The target was a SOR/SNZ family protein.

Target sequence: MSDFKVKAGLAQMLKGGVIMDVVNADQAKIAEAAGACAVMALERIPAEMRKSNQVCRMSDPKMIKDIMETVKIPVMAKCRIGHFTESQILEALGVDYIDESEVLTPADTVYHIDKTKFKVPFVCGARNLGEALRRINEGAAMIRCKEKKLPVVLFCAGGVSTPADAALLMQLGCDGVFVGSGIFKSKNPEKLAKAIVNATTHYNDPVKLLQYSTDLGELMGGIAIDSIKEEEKLEKRGW

Starting minibinder sequence: GARAILAALLKNIKKYGITDKFYEESPDLIVALFEADNKAWASLYRHIKDYAYGKITFDQLVEKVQELIDSV

Computed backbone of the complex, before any changes:
Amino acid sequence: MSDFKVKAGLAQMLKGGVIMDVVNADQAKIAEAAGACAVMALERIPAEMRKSNQVCRMSDPKMIKDIMETVKIPVMAKCRIGHFTESQILEALGVDYIDESEVLTPADTVYHIDKTKFKVPFVCGARNLGEALRRINEGAAMIRCKEKKLPVVLFCAGGVSTPADAALLMQLGCDGVFVGSGIFKSKNPEKLAKAIVNATTHYNDPVKLLQYSTDLGELMGGIAIDSIKEEEKLEKRGW
Amino acid sequence: GARAILAALLKNIKKYGITDKFYEESPDLIVALFEADNKAWASLYRHIKDYAYGKITFDQLVEKVQELIDSV
């Protein structure tokens, strides 16, 4: 089997799953116990990075390693677009996937990494079919976008905060969902994470979706969300 | 339960190998395993990865999946 088929085949194992952003080992444990198929290790949530004038880069390998030592599920980590040296470091660290991610400061504004030179599978974001095909041609094994028919596993992102949101994306044809770390700010993150995982699995069963949606309490970390002016809430979303 | 699902997955591994056909024939079983026992699913993922990267042989993959069946 070709290197691409090996990488894309491994990604097929994640179909139907939820990948959760986590900022530490404690959150990774919660994500694994809730039934996430993988975690995305990132020291800062994207909303915090977007407010910073600093270069946003690969997380400290010590933090990523702490997560890798804590959970048995696959661990993903982000590198800057075009930064092949960050990718070499993450591959040497042994992460299960590298996300060449648009939420970090690009190191190269023209070219993405030639991902065919790595054994580790990559995830890339794409806004449309043309971008997705370019990332796949560069060697991506998984695409994060809203486009539905690709020769690689398609996980969808975009404000998944509730079981209903996850089920909506799955009914629209996603192979799985990305969920931001903001769910860990809710009153009961363990219950919410589990409900989202269950809704992703049983997305076509309205009775189960009703069950999973019932009695979730305050979502997205009550006091921080409820006390923020509407215009500021967009700046605080983890995505 | 998880034991029966893993046994069915092992049957597919033996029949198809770790190929496109395996991934075509096994998606419902993989999701079912994940739902039933996500730790066992994670172990299966690791064994398939080790095989795919050449760290273990196919016979060793079969043995490790059998051990996983026996342990759940």

All structures and binding effects described here were computed, and none were measured.

## Step 1: I30R

I30, on the binder's second helix, rested against target M13. Predicted engagement of the target intensified with I30R, and the change was kept. Arginine still lay against M13, while binder N38 and Y53 picked up packing on target G35 and K119, respectively. Its long stem probably stood in for isoleucine, though that alone did not explain the gain.

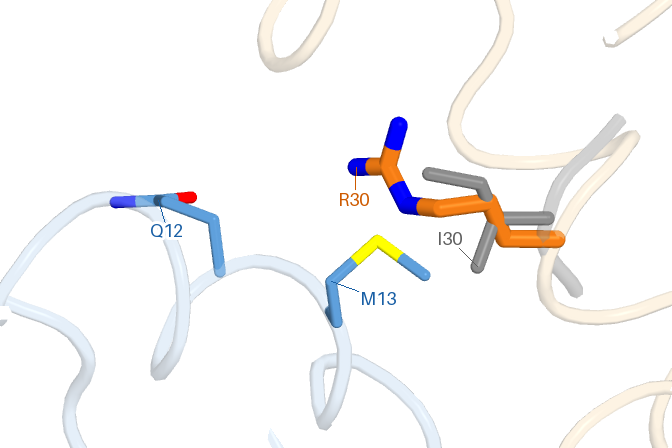
I30R beside target Q12 and M13, with the old side chain gray, the new one orange and target residues blue. Dashes in these pictures mark polar contacts in a single prediction; the discussion ignores those that don't recur across predictions.

## Step 2: N38D

Binder N38, on the third helix, hydrogen-bonded to the backbone of target E32 and touched G35. My read on N38D was a probable loss in predicted affinity against the I30R design, so asparagine stayed. Aspartate only grazed those two residues. Its side chain cannot donate a hydrogen bond to a backbone carbonyl, and its charge was probably unwelcome near E32.

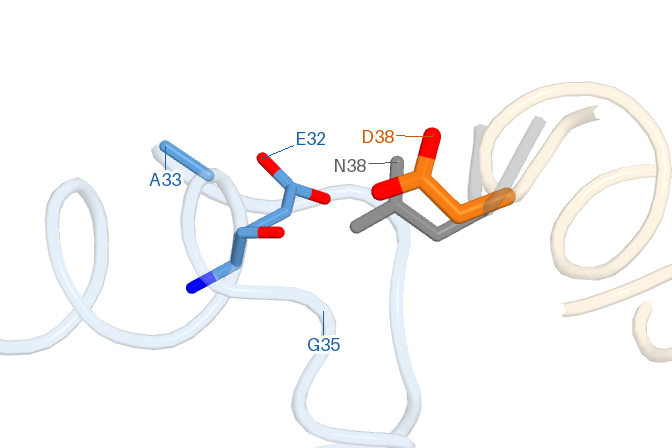
N38D with target E32, A33 and G35.

## Step 3: R30N

Binder R30 lay against target M13. Here R30N lowered predicted binding, and arginine was retained. Asparagine bonded to the backbone of target K15 but gave up M13. Nearby contacts shifted too: binder I18 and F22 met the target, while binder D20 lost its salt bridge to target K5. The new contacts apparently did not make up for those lost.

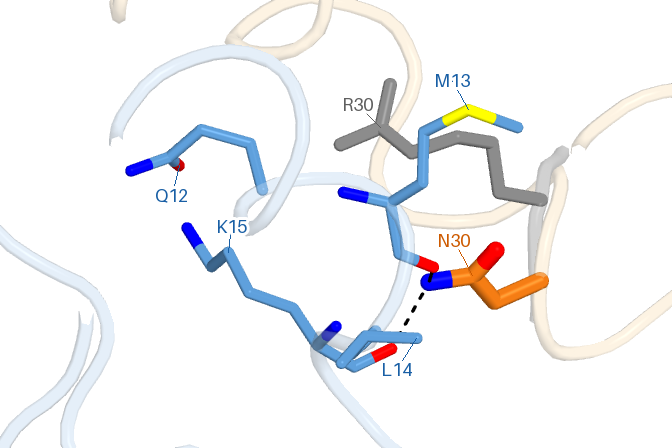
R30N alongside target Q12 through K15.

## Step 4: L44A

L44, on the binder's third helix, also leaned on target M13. Modelled affinity after L44A stood below that of the best design so far, and the change was dropped. Alanine made no lasting target contact, and binder Y53 let go of target V6. A methyl group was probably too short to cover the hydrophobic methionine.

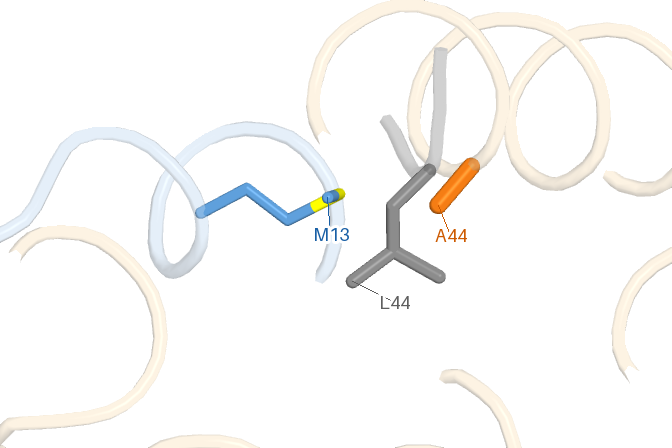
L44A next to target M13.

## Step 5: P27H

P27, on the binder's second helix, had no consistent contact with the target. Adding P27H was expected to make binding tighter, so P27H/I30R became the best design so far. Histidine reached K15 in a target loop, and binder N38 gained a hydrogen bond to the backbone of target A36. The added contacts plausibly helped, although removing proline may also have let the helix settle differently.

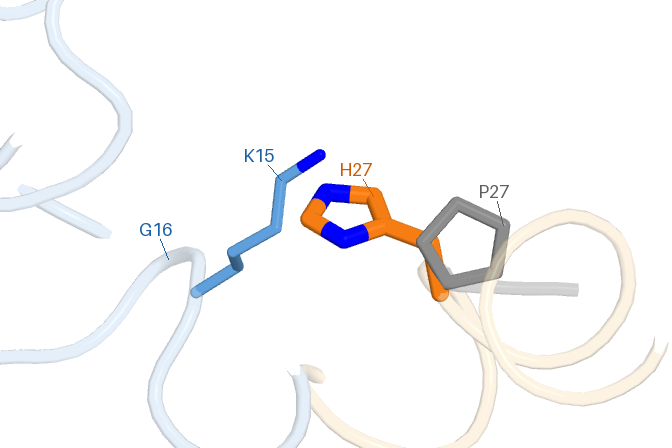
P27H near target K15 and G16.

## Step 6: R30I

By now binder R30 both touched target M13 and hydrogen-bonded to the backbones of Q12 and M13. With R30I, which restored the starting residue, computed engagement waned sharply, so arginine stayed. Isoleucine preserved the packing but could not form either bond, and binder N38 lost its bond to target A36. This suggested that arginine's polar tip mattered as well as its stem.

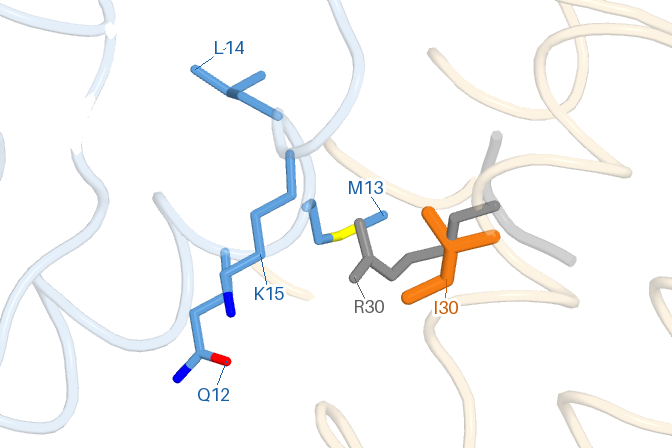
R30I with target Q12, M13, L14 and K15.

## Step 7: A42S

A42, on the binder's third helix, sat against target loop residues K72 and I73. I read the prediction for A42S as a likely loss in affinity, and it was not kept. Serine touched the same pair, so the contacts offered no clear explanation. Possibly its hydroxyl was shielded from water without gaining a hydrogen bond in return.

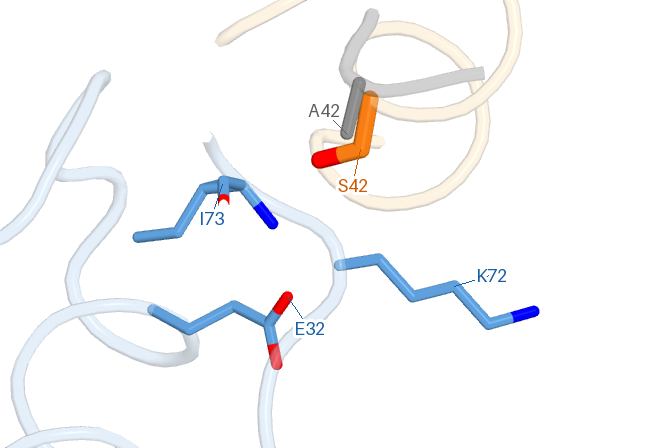
A42S among target E32, K72 and I73.

## Step 8: F22Y

F22, on the binder's second helix, had no stable target partner. Here F22Y reduced modelled binding and was set aside. Tyrosine found no partner either. Binder S43 gained a hydrogen bond to target K72, while binder R30 lost its bond to the target M13 backbone, so the cost was probably indirect.

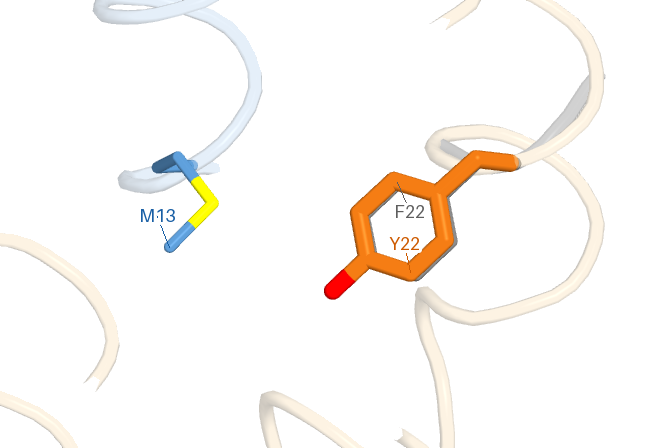
F22Y shown with target M13.

## Step 9: R46D

R46, on the binder's third helix, bonded to the backbones of target K72 and I73 and formed a salt bridge with D96. Predicted affinity after R46D fell below that of the best design so far, leaving arginine in place. Aspartate paired with K72, but lost the backbone bonds and put a negative charge near D96. Those costs probably outweighed the new salt bridge.

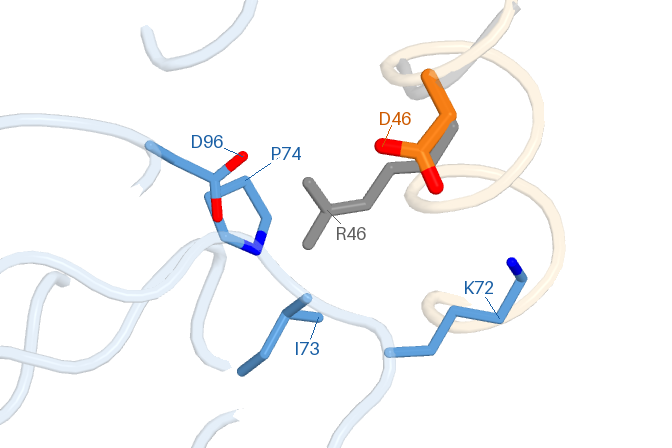
R46D with target K72, I73, P74 and D96.

## Step 10: K49R

One turn along, binder K49 lay against target L10 and formed a salt bridge with D96. Adding K49R was predicted to make binding much weaker, so lysine stayed. Arginine kept both interactions, but binder N38, Y45 and Y53 lost contacts with target A36, Y97 and V6, respectively. The bulkier tip may have nudged the helix, a reminder that conserving charge need not conserve fit.

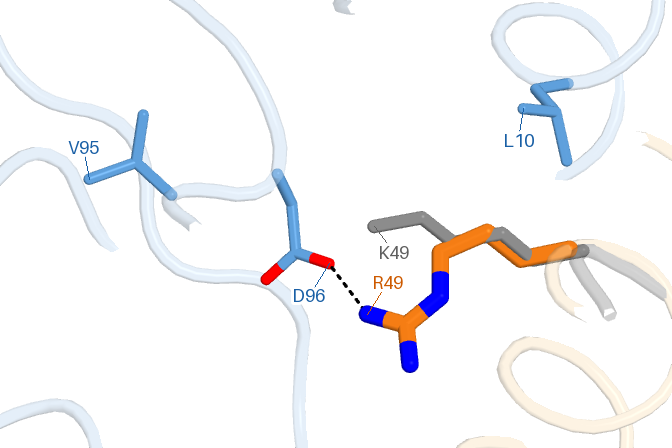
K49R beside target L10, V95 and D96.

## Step 11: F34W

F34, on the binder's second helix, touched target loop residues G17 and C37. Predicted engagement by the F34W variant remained about the same, and the change was not carried forward. Tryptophan kept those contacts and spread onto target L14, K15 and G16. Simply covering more of this loop apparently brought little net benefit.

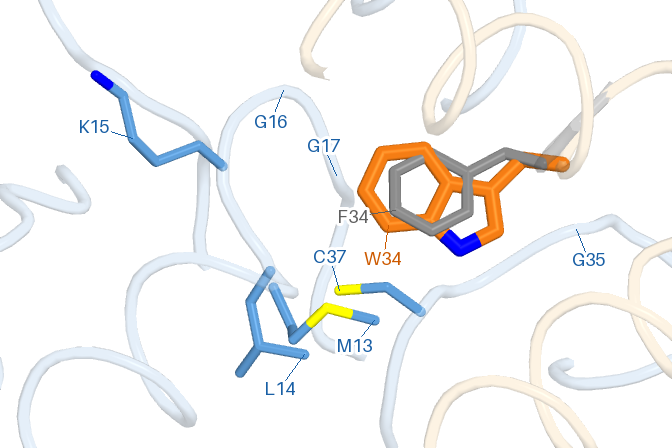
F34W with target M13 through G17, G35 and C37.

## Step 12: W41L

W41, on the binder's third helix, nestled against target L14, C37 and P74. My read on W41L was a large loss in predicted affinity, and it was discarded. The variant could not be placed reliably on the target, so its contacts were unknown. Leucine was probably too small to replace the broad indole ring on this hydrophobic patch.

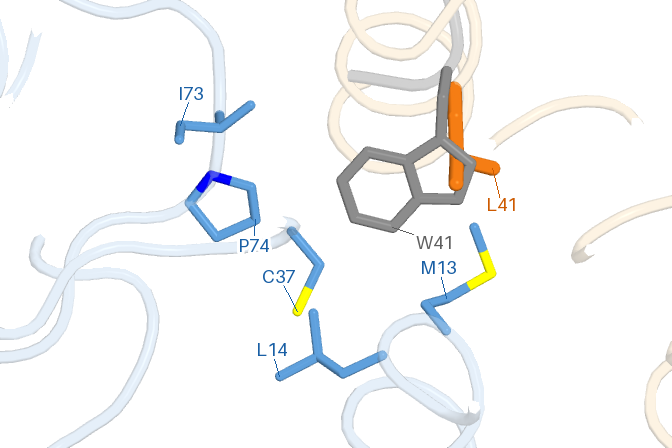
W41L with target M13, L14, C37, I73 and P74.

## Step 13: F34R

Binder F34 still rested on target G17 and C37. Here F34R raised predicted binding, making P27H/I30R/F34R the best design so far. Arginine held on to C37 and bonded to the backbone of target K15, although binder R30 lost its bond to target M13. Set beside the tryptophan result, this suggested that the loop rewarded a hydrogen-bond donor more than extra aromatic surface.

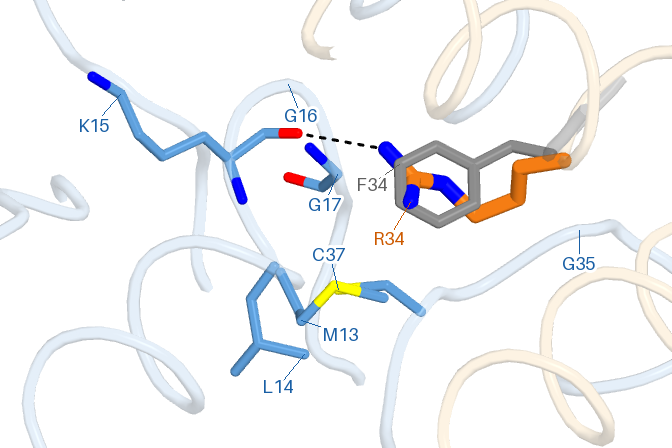
F34R near target M13 through G17, G35 and C37.

## Step 14: A42V

The methyl group of binder A42 met target K72 and I73. Computed affinity after A42V stood below that of the best design so far, so alanine remained. Valine touched the same residues, but binder N38 lost target G35 and A36, and binder K39 lost target E32. The branched side chain probably wedged the surfaces apart, and a tight space would also fit the serine result.

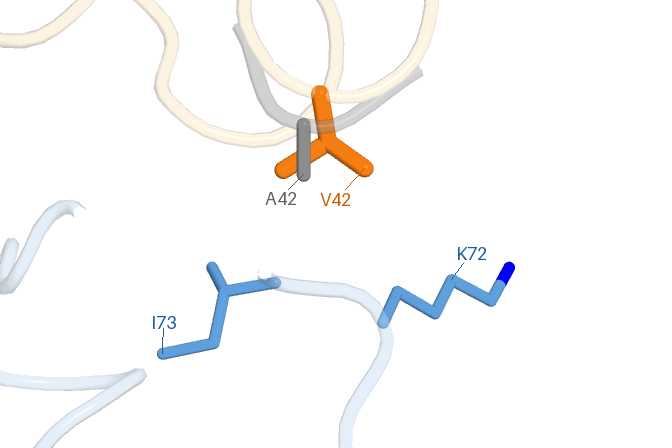
A42V against target K72 and I73.

## Step 15: K39S

K39, on the binder's third helix, leaned on target E32. Adding K39S was expected to make no real difference to binding, and it was not adopted. Serine gave up E32 and hydrogen-bonded to target K72 instead, perhaps an even trade.

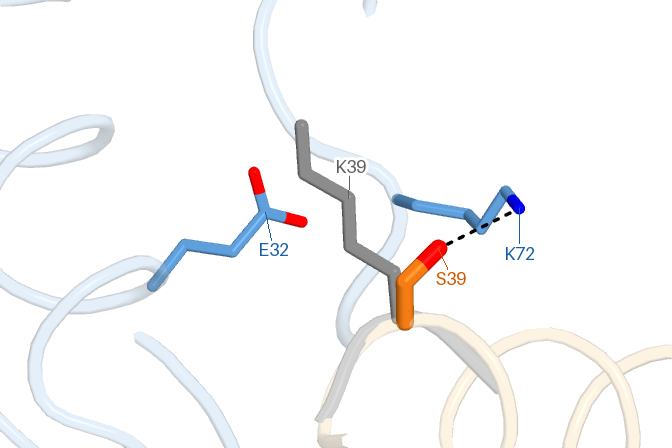
K39S with target E32 and K72.

## Step 16: K39R

Binder K39, still against target E32, was next changed to arginine. Modelled engagement by the K39R variant held about steady, and lysine stayed. Arginine kept the packing and added a salt bridge to E32, but also approached the positive charge of target K72. Attraction and repulsion may have cancelled.

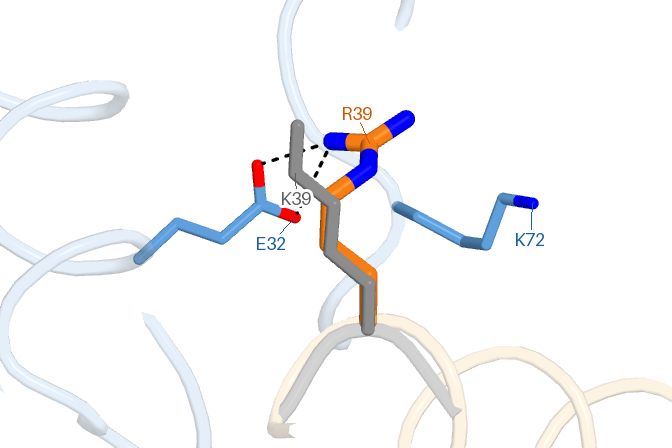
K39R beside target E32 and K72.

## The final design and what the target wants

The best design overall carried P27H/I30R/F34R, all on the second helix. It was predicted to bind far better than the starting design, with a confidently modelled interface.

Final sequence: GARAILAALLKNIKKYGITDKFYEESHDLRVALREADNKAWASLYRHIKDYAYGKITFDQLVEKVQELIDSV

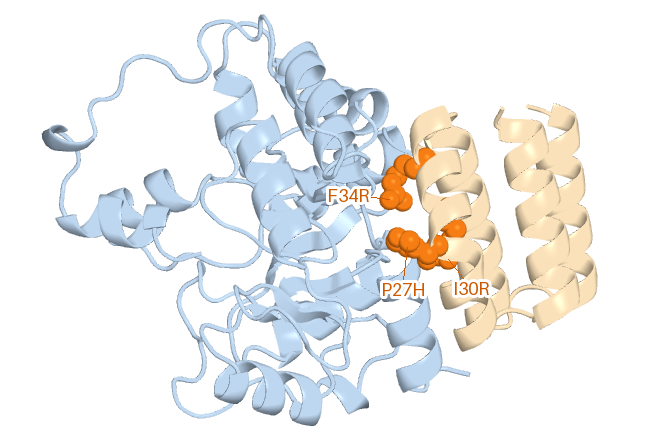
The final complex, with the target pale blue, the binder pale orange and the P27H/I30R/F34R side chains as orange spheres.

The predictions favored a hydrophobic center with hydrogen-bond donors around it. Binder W41 needed its large ring against target L14, C37 and P74, and position 44 preferred leucine to alanine. Binder Y23, Y45, I48 and Y53 covered the target helix around V6, L10 and M13, though they were never varied.

Around that center, the favored binder residues were histidine at 27 against target K15, and R30, R34, N38 and R46 bonding to target backbone. Target D96 was best met by arginine at 46 and specifically lysine at 49. Position 42 favored small, nonpolar alanine, whereas 39 accepted lysine, serine or arginine.

The predictions argued against aspartate at 38 or 46, shorter side chains at 30, 41 or 44, larger ones at 42 or 49, and tyrosine at 22. Extra contacts alone, as with tryptophan at 34, did not ensure better predicted binding.